Biochemist: The target is a YdcF family protein from Candidatus Woesearchaeota archaeon: MERSELKGFTTGILLGGGIIDGKLSKRSRQRANLAYNLLREDILDTLVLSGKYAIDEVSEKTEAELLQKFLVDRGVKERQLILEAESRDTLESAVYCKELFVSKALNRKIVLITSDYHVRRAMEIFKYVFGTDYIFVGVGCKSSRLLKRFRKIIEYFKKRKVMKFLKAFSRGNHRKIKLFLRK

The starting minibinder is: MLTPAQRRELEARAEALRRAYGDDVRVELPLPSEGGPLDVIVYAGNPTPEIVEAAIATQAALRRR

A model of the two together, with the target as the first chain:
């Protein structure tokens, strides 16, 4: 019983943390390394990789593609990996990831992997967009003390803004939310 | 919405996790007035598969009740 309950959270979402000079940022590699260990220990069997471009500029490869390469280079099978390579922010990540979860009938128990300063906002966005049929466990990888302190202020205002926008829609209505992205 | 018994159980599980892993684990509860589902969030200095597995078990146990 306990083992089957643990296996119920066999699908993860790995949020990208940015591209620097065409390569995964340090925080993206930290997130990916945890995801790798979860796959290696058979806690997860499927991982959705989310992110198009980092803050800096257009990259030849999306962050999802760079995360895929990182994992495949370490022996993860491509069939365990699903790419969401269109999102440019966390709200888009939630909407596009939900499209994949619905279209591929993916597991409704999800491990969401990001950084410690971001995990609270990411969880609120994902839970709202996915709706109450989906259950999440959020994991925030450690970031530097200075970055965490600075990011905490930014995250507060970003969360307030995005949740105000989301409240105009019913929970779980990713299709209507999608119509208003990038307006 | 959490019953008082469910909240006490989550708090006990959160305390057990904190005792086992120290500052590497944090469980966050919605405010009583919000009434939303429980969130188990691992705020970890160095998250490991073991810590993640413990968080999953905590979330699954609360959903069964």
């Amino acid at each position: 019983m306990e083992r089957s309950e643990l296996k119920g959270f066999t699908t993860g979402i790995l949020l990208g943390g940015g591209i620097i000079d065409g390569k995964l940022s340090k925080r993206s590699r930290q997130r990916a390394n945890l995801a790798y260990n979860l796959l290696r220990e058979d806690i997860l069997d499927t991982l959705v990789l989310s992110g198009k471009y980092a803050i800096d500029e257009v990259s030849e490869k999306t962050e999802a593609e760079l995360l895929q390469k990182f994992l495949v280079d370490r022996g993860v099978k491509e069939r365990q990996l699903i790419l969401e390579a269109e999102s440019r922010d966390t709200l888009e990540s939630a909407v596009y990831c939900k499209e994949l979860f619905v279209s591929k009938a993916l597991n409704r128990k999800i491990v969401l992997i990001t950084s410690d300063y971001h995990v609270r906002r990411a969880m609120e966005i994902f839970k709202y967009v996915f709706g109450t049929d989906y259950i999440f466990v959020g994991v925030g990888c450690k970031s530097s003390r200075l970055l965490k302190r600075f990011r905490k202020i930014i995250e507060y205002f970003k969360k307030r803004k995005v949740m105000k926008f989301l409240k105009a829609f019913s929970r779980g209505n990713h299709r209507k939310i999608k119509l208003f992205l990038r307006k | 919405m959490l019953t008082p018994a469910q909240r006490r159980e989550l708090e006990a599980r959160a305390e057990a996790l904190r005792r086992a892993y120290g500052d590497d684990v944090r469980v966050e509860l919605p405010l009583p007035s919000e009434g939303g589902p429980l969130d188990v969030i691992v705020y970890a200095g160095n998250p490991t598969p073991e810590i993640v597995e413990a968080a999953i078990a905590t979330q699954a146990a609360l959903r069964r009740r």

Structural biologist: Every structure and effect here comes from prediction, with no binding measured.

Biochemist: Would you expect Ile56Leu with Gln59Arg to loosen the binder's hold?

Structural biologist: Yes, the predicted hold loosens. In the binder's second helix, Ile56 rests against target Leu6, Phe9 and Val111, while Gln59 meets target Phe9, Ile135 and Val137. The variant cannot be placed reliably. A charge may suit this greasy patch poorly, though either mutation could be responsible.

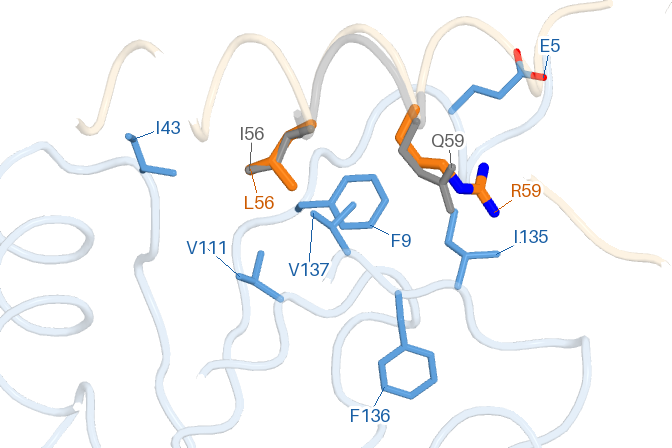
Ile56Leu and Gln59Arg near target Phe9, Val111 and Ile135, with old side chains gray, new ones orange and target residues blue. Dashes in these pictures mark polar contacts in a single prediction; the description keeps to bonds found in a majority of the models.

Biochemist: What do Glu28Leu and Gln59Met do to the strength of the complex?

Structural biologist: Nothing notable is predicted, so the start remains the incumbent. Leu28, in the binder's first strand, gives up a salt bridge to target Arg120. Met59 keeps glutamine's nonpolar contacts but loses its hydrogen bond to the target's Phe136 backbone. Neither polar link seems essential here.

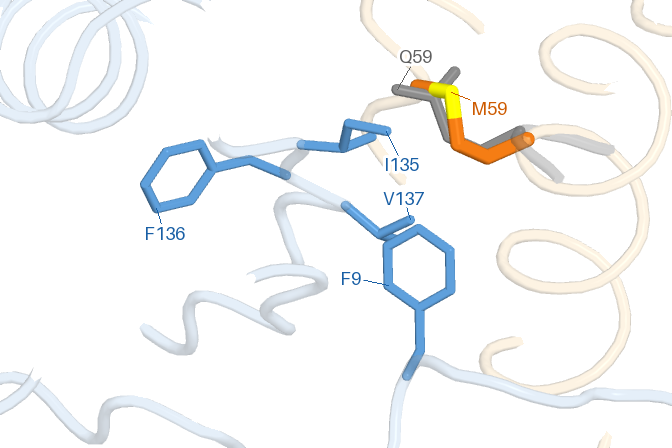
Gln59Met beside target Phe9, Ile135, Phe136 and Val137.

Biochemist: Tell me plainly whether Arg26Tyr with Ala44Trp helps or harms binding.

Structural biologist: It harms predicted binding, leaving no dependable placement. Binder Arg26 has no steady target contact, but Ala44, in the second strand, pairs backbone to backbone with target Gly140 and Lys142. Tryptophan may crowd that pairing.

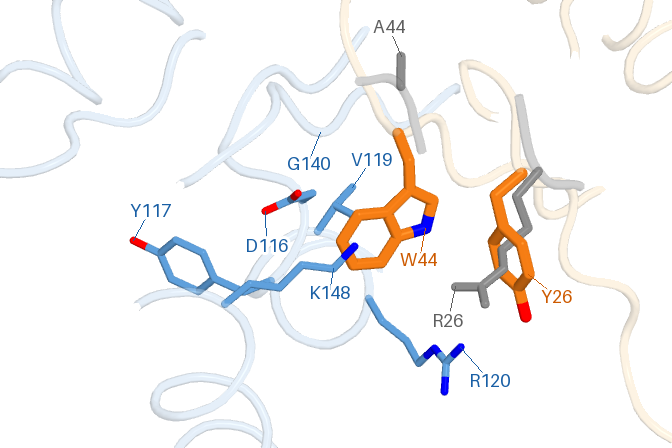
Ala44Trp and Arg26Tyr laid onto the earlier pose, near target Asp116, Arg120 and Gly140.

Biochemist: Would Ile41Arg with Gln59Leu loosen the hold?

Structural biologist: Yes, the modelled hold loosens, and the docking becomes uncertain. Binder Ile41 reaches from the second strand to target Val119 and Met123, where burying a charge would probably be costly. Leucine at 59 resembles the tolerated methionine, so I suspect the arginine.

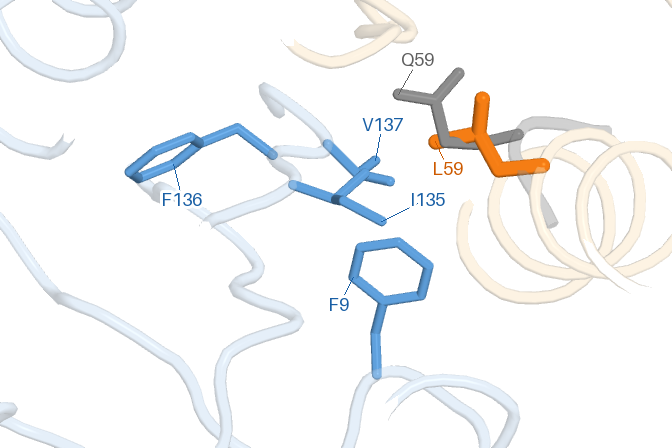
Gln59Leu with target Phe9, Ile135, Phe136 and Val137.

Biochemist: What do Glu28Tyr and Ala44Ser do to the complex's strength?

Structural biologist: Nothing much, by prediction. Tyr28 lies against target Arg120 in place of the salt bridge, and Ser44 preserves the backbone pairing. That fits binder position 44 having room for a small side chain.

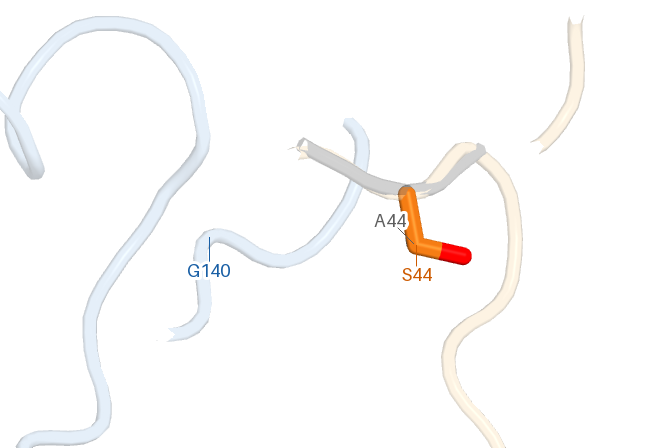
Ala44Ser next to target Gly140.

Biochemist: Does Glu28Leu with Pro49Lys help or harm?

Structural biologist: It harms predicted binding badly, and no trustworthy arrangement emerges. Pro49, in the binder's second helix, nestles against target Asn37, Leu38 and Glu41. Since Leu28 was tolerated earlier, the likelier problem is replacing that compact ring with a long, charged chain.

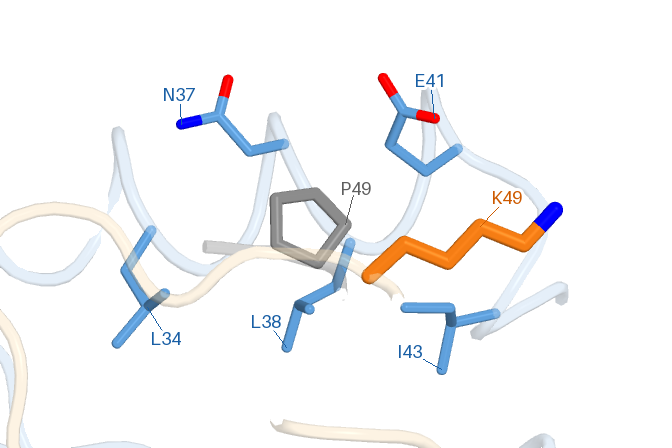
Pro49Lys among target Leu34, Asn37, Leu38 and Glu41.

Biochemist: Would you expect Asp39Leu with Ala55Trp to loosen the hold?

Structural biologist: Yes, greatly, in the model, which finds no convincing placement. Binder Asp39, in the second strand, has a salt bridge to target Lys127 that leucine cannot make. Helical Ala55 only grazes target Val137, and tryptophan may not fit there. The effects cannot be separated.

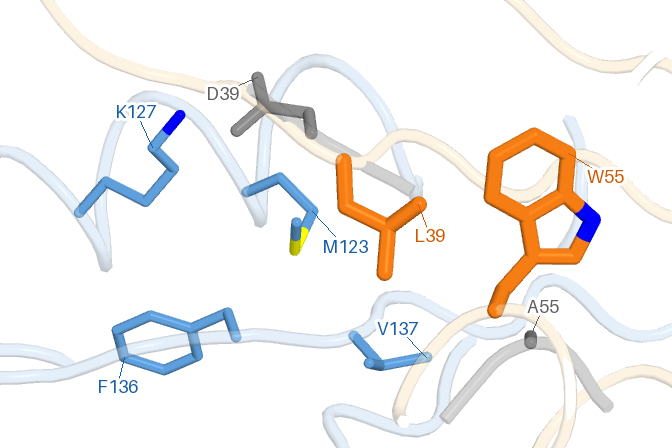
Asp39Leu and Ala55Trp laid onto the earlier pose, near target Met123, Lys127 and Val137.

Biochemist: What do Val42Asn and Val52Tyr do to its strength?

Structural biologist: They weaken the predicted complex sharply, leaving its geometry unresolved. Binder Val42 pairs with the backbone of target Gly138 and Gly140, and asparagine is a poorer strand former. Binder Val52 sits against target Leu38 and Val139, where tyrosine may be too large.

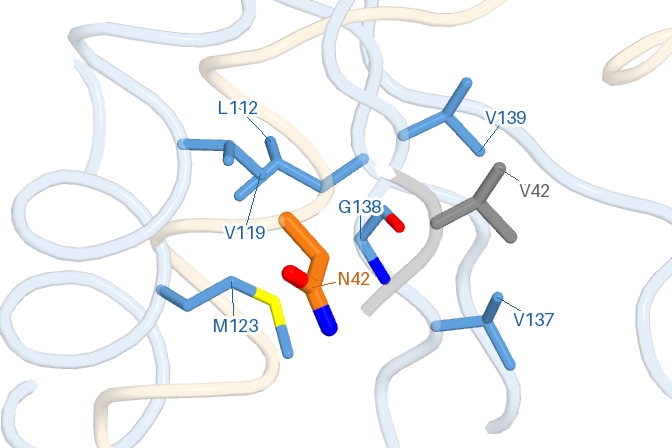
Val42Asn laid onto the earlier pose, beside target Val137, Gly138 and Val139.

Biochemist: Plainly, does Ile56Leu with Ala60Arg help or harm?

Structural biologist: It harms predicted binding severely, with no reliable docking. Binder Ala60 brushes target Glu5, so arginine might have found a charge partner, yet no benefit appears. Both pairs containing Ile56Leu lose ground, hinting that isoleucine's shape matters, though each also adds an arginine.

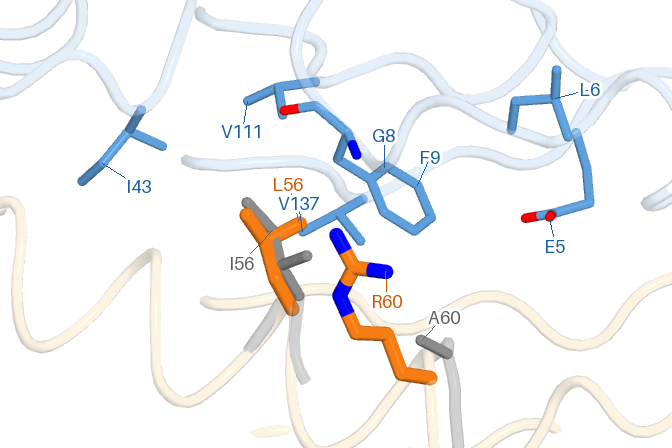
Ile56Leu and Ala60Arg near target Glu5, Leu6, Phe9 and Val111.

Biochemist: Would Pro30Leu with Asp39Ser loosen the hold?

Structural biologist: No, the predicted hold tightens greatly, and this becomes the incumbent. Pro30, in the binder's first strand, has no steady contact, whereas leucine lies across target Arg120, Met123, Glu124 and Lys127. Ser39 trades the salt bridge for hydrogen bonds to target Lys127 and the Phe136 backbone. Leucine plausibly covers the nonpolar parts of those helical side chains, but the credit belongs to the pair.

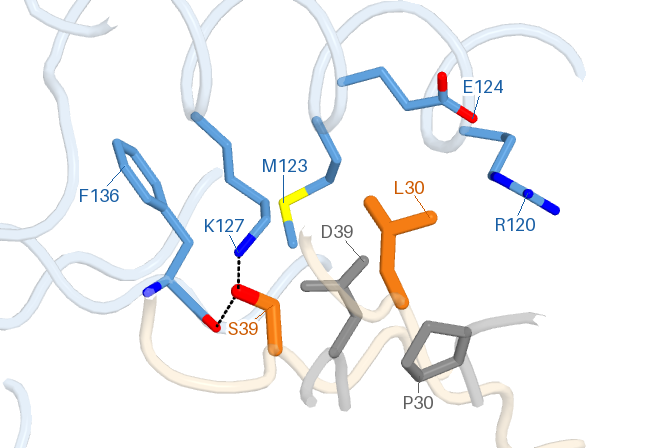
Asp39Ser and Pro30Leu with target Arg120, Met123, Glu124, Lys127 and Phe136.

Biochemist: What do Glu28Gln and Thr48Lys do to the new incumbent's strength?

Structural biologist: They weaken it greatly, by prediction. Gln28 loses the salt bridge to target Arg120, and Lys48 loses threonine's faint contact from a binder loop to target Leu34. Binder Val52 also leaves that leucine. The bridge was dispensable earlier, so these contacts do not fully explain the drop.

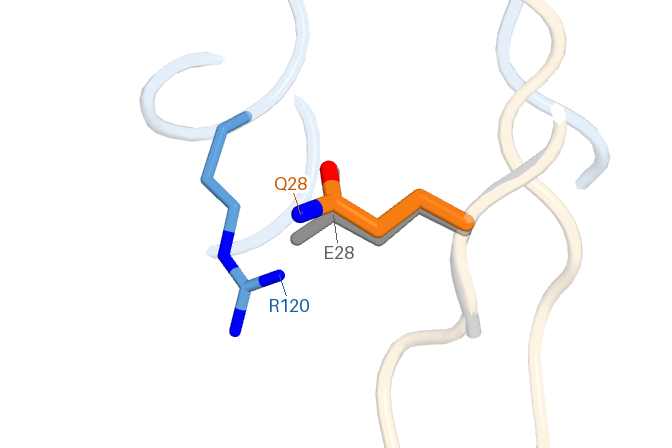
Glu28Gln beside target Arg120.

Biochemist: Does Glu28Asp with Leu30Gln help or harm?

Structural biologist: It does heavy harm to predicted binding. Asp28 keeps the salt bridge, and Gln30 hydrogen-bonds to target Lys127 and the Arg120 backbone. I infer that those bonds are a poor substitute for leucine's nonpolar cover, although the shorter acid could contribute.

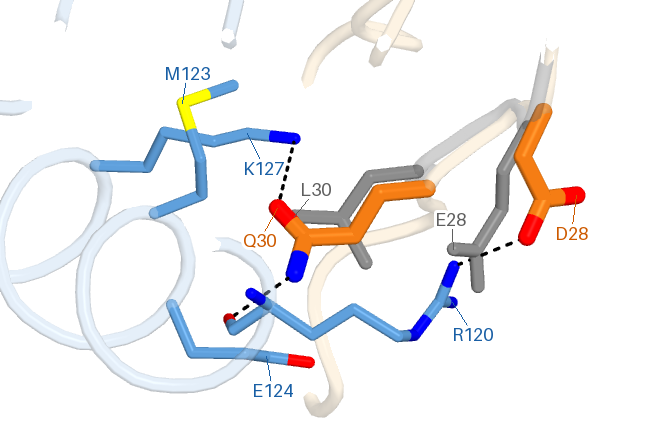
Leu30Gln and Glu28Asp with target Arg120, Met123, Glu124 and Lys127.

Biochemist: Would you expect Ser33Pro with Leu38Met to loosen the hold?

Structural biologist: No, the computed hold is about the same, and the incumbent stays. Pro33 drops serine's hydrogen bond to target Arg171, while residue 38 swaps a glancing contact with target Ile135 for one with Lys127. These binder loop positions look peripheral.

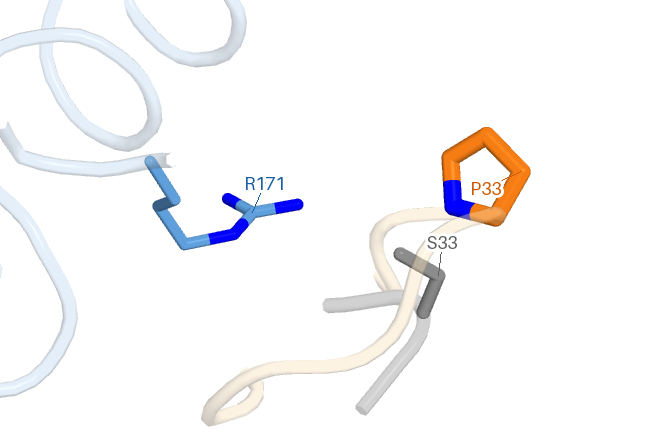
Ser33Pro near target Arg171.

Biochemist: What do Glu28Leu and Pro49Met do to the complex?

Structural biologist: They weaken it substantially in the prediction, and its arrangement becomes doubtful. Methionine is uncharged, so charge alone seems insufficient to explain the trouble at binder position 49. Proline's fit against target Leu38 may matter, although Leu28 is again a complication.

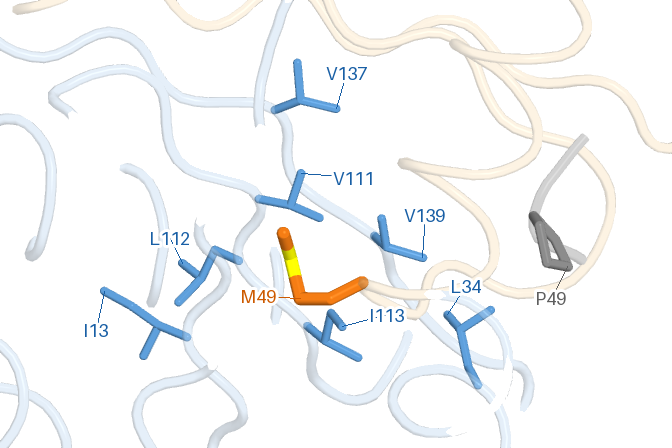
Pro49Met laid onto the earlier pose, near target Leu34, Val111 and Val139.

Biochemist: Tell me whether Pro49Asp with Val52Ile helps or harms.

Structural biologist: It harms predicted binding greatly. The binder shifts, and both residues leave the surface around target Leu38 for Ile43. Binder Ile41 also loses target Met123. New polar links elsewhere apparently cannot compensate, and proline's loss again accompanies a large decline.

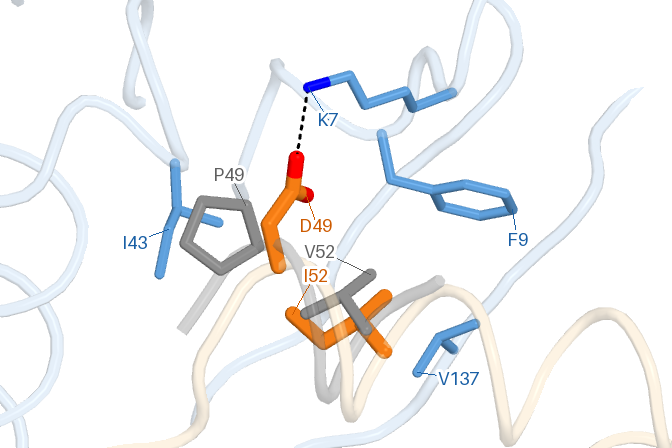
Pro49Asp and Val52Ile near target Phe9, Ile43 and Val137, with the old binder laid onto the new pose.

Biochemist: Would Pro37Val with Tyr43Pro loosen the hold?

Structural biologist: Yes, the expected hold is far looser, with no credible placement. The binder's loop residue Pro37 touches target Thr132 and Ile135, and Tyr43 covers target Asp116 and Val119. Proline at 43 removes that cover and probably distorts the pairing strand, though valine may share the blame.

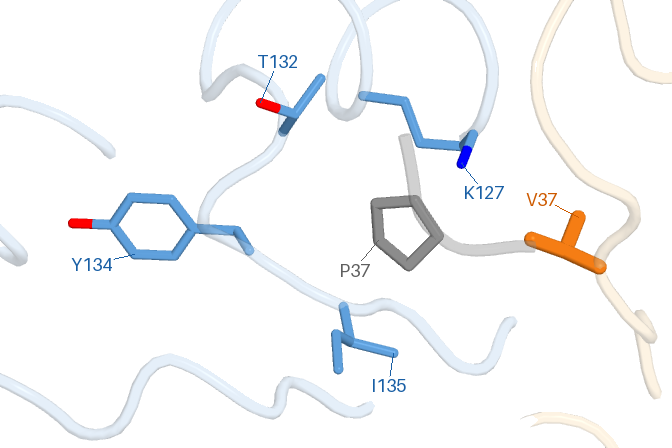
Pro37Val laid onto the earlier pose, near target Lys127, Thr132 and Ile135.

Biochemist: What do Gln59Leu and Arg65Ala do to the strength of the complex?

Structural biologist: They strengthen the predicted complex, making this the incumbent. Gln59 touches target Ile135 and Val137, while leucine meets Phe9 and Val137, a sensible nonpolar match. Binder residue 65 has no steady contact either way, but its contribution cannot be excluded. The result also supports suspecting Ile41Arg in the earlier round with Leu59.

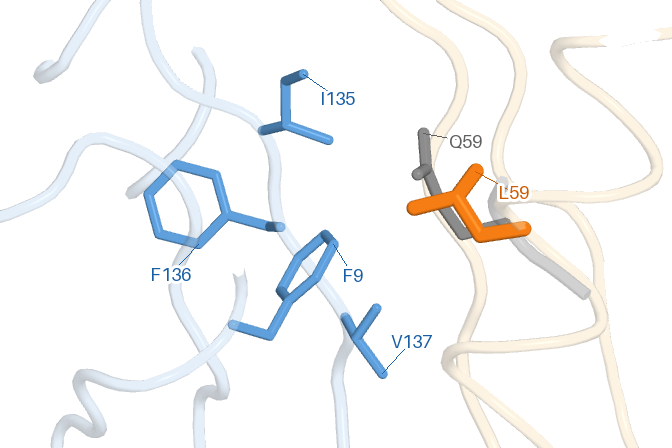
Gln59Leu beside target Phe9, Ile135, Phe136 and Val137.

Biochemist: Which design is best overall?

Structural biologist: That one, predicted to bind far better than the start, with a confidently modelled interface. It carries Pro30Leu, Asp39Ser, Gln59Leu and Arg65Ala: MLTPAQRRELEARAEALRRAYGDDVRVELLLPSEGGPLSVIVYAGNPTPEIVEAAIATLAALRRA

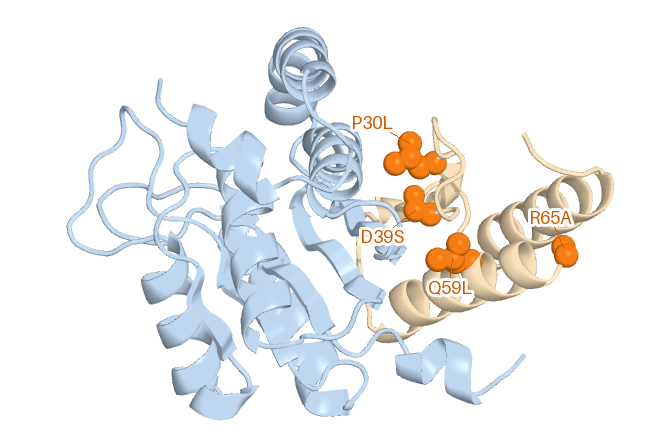
The whole final complex, with the target pale blue, the binder pale orange and side chains that differ from the start as orange spheres.

Biochemist: What does this target want from a binder?

Structural biologist: The predictions favor a strand whose Val40, Val42 and Ala44 pair with the backbone of target Gly138, Gly140 and Lys142, with a small side chain at 44. Beside it, they favor nonpolar Leu30 and Ile41 against the target helix bearing Met123, aromatic Tyr43 over target Val119, and small, polar Ser39 at target Lys127. On the binder's helix, they favor compact Pro49 and Val52 against target Leu38, and aliphatic Ile56 and Leu59 against target Phe9 and Val137.

They disfavor charge at binder position 41, a polar residue at 30, bulk at 44, 52 or 55, proline within the pairing strand, and replacing Pro49. Since mutations come in pairs, each individual preference remains an inference.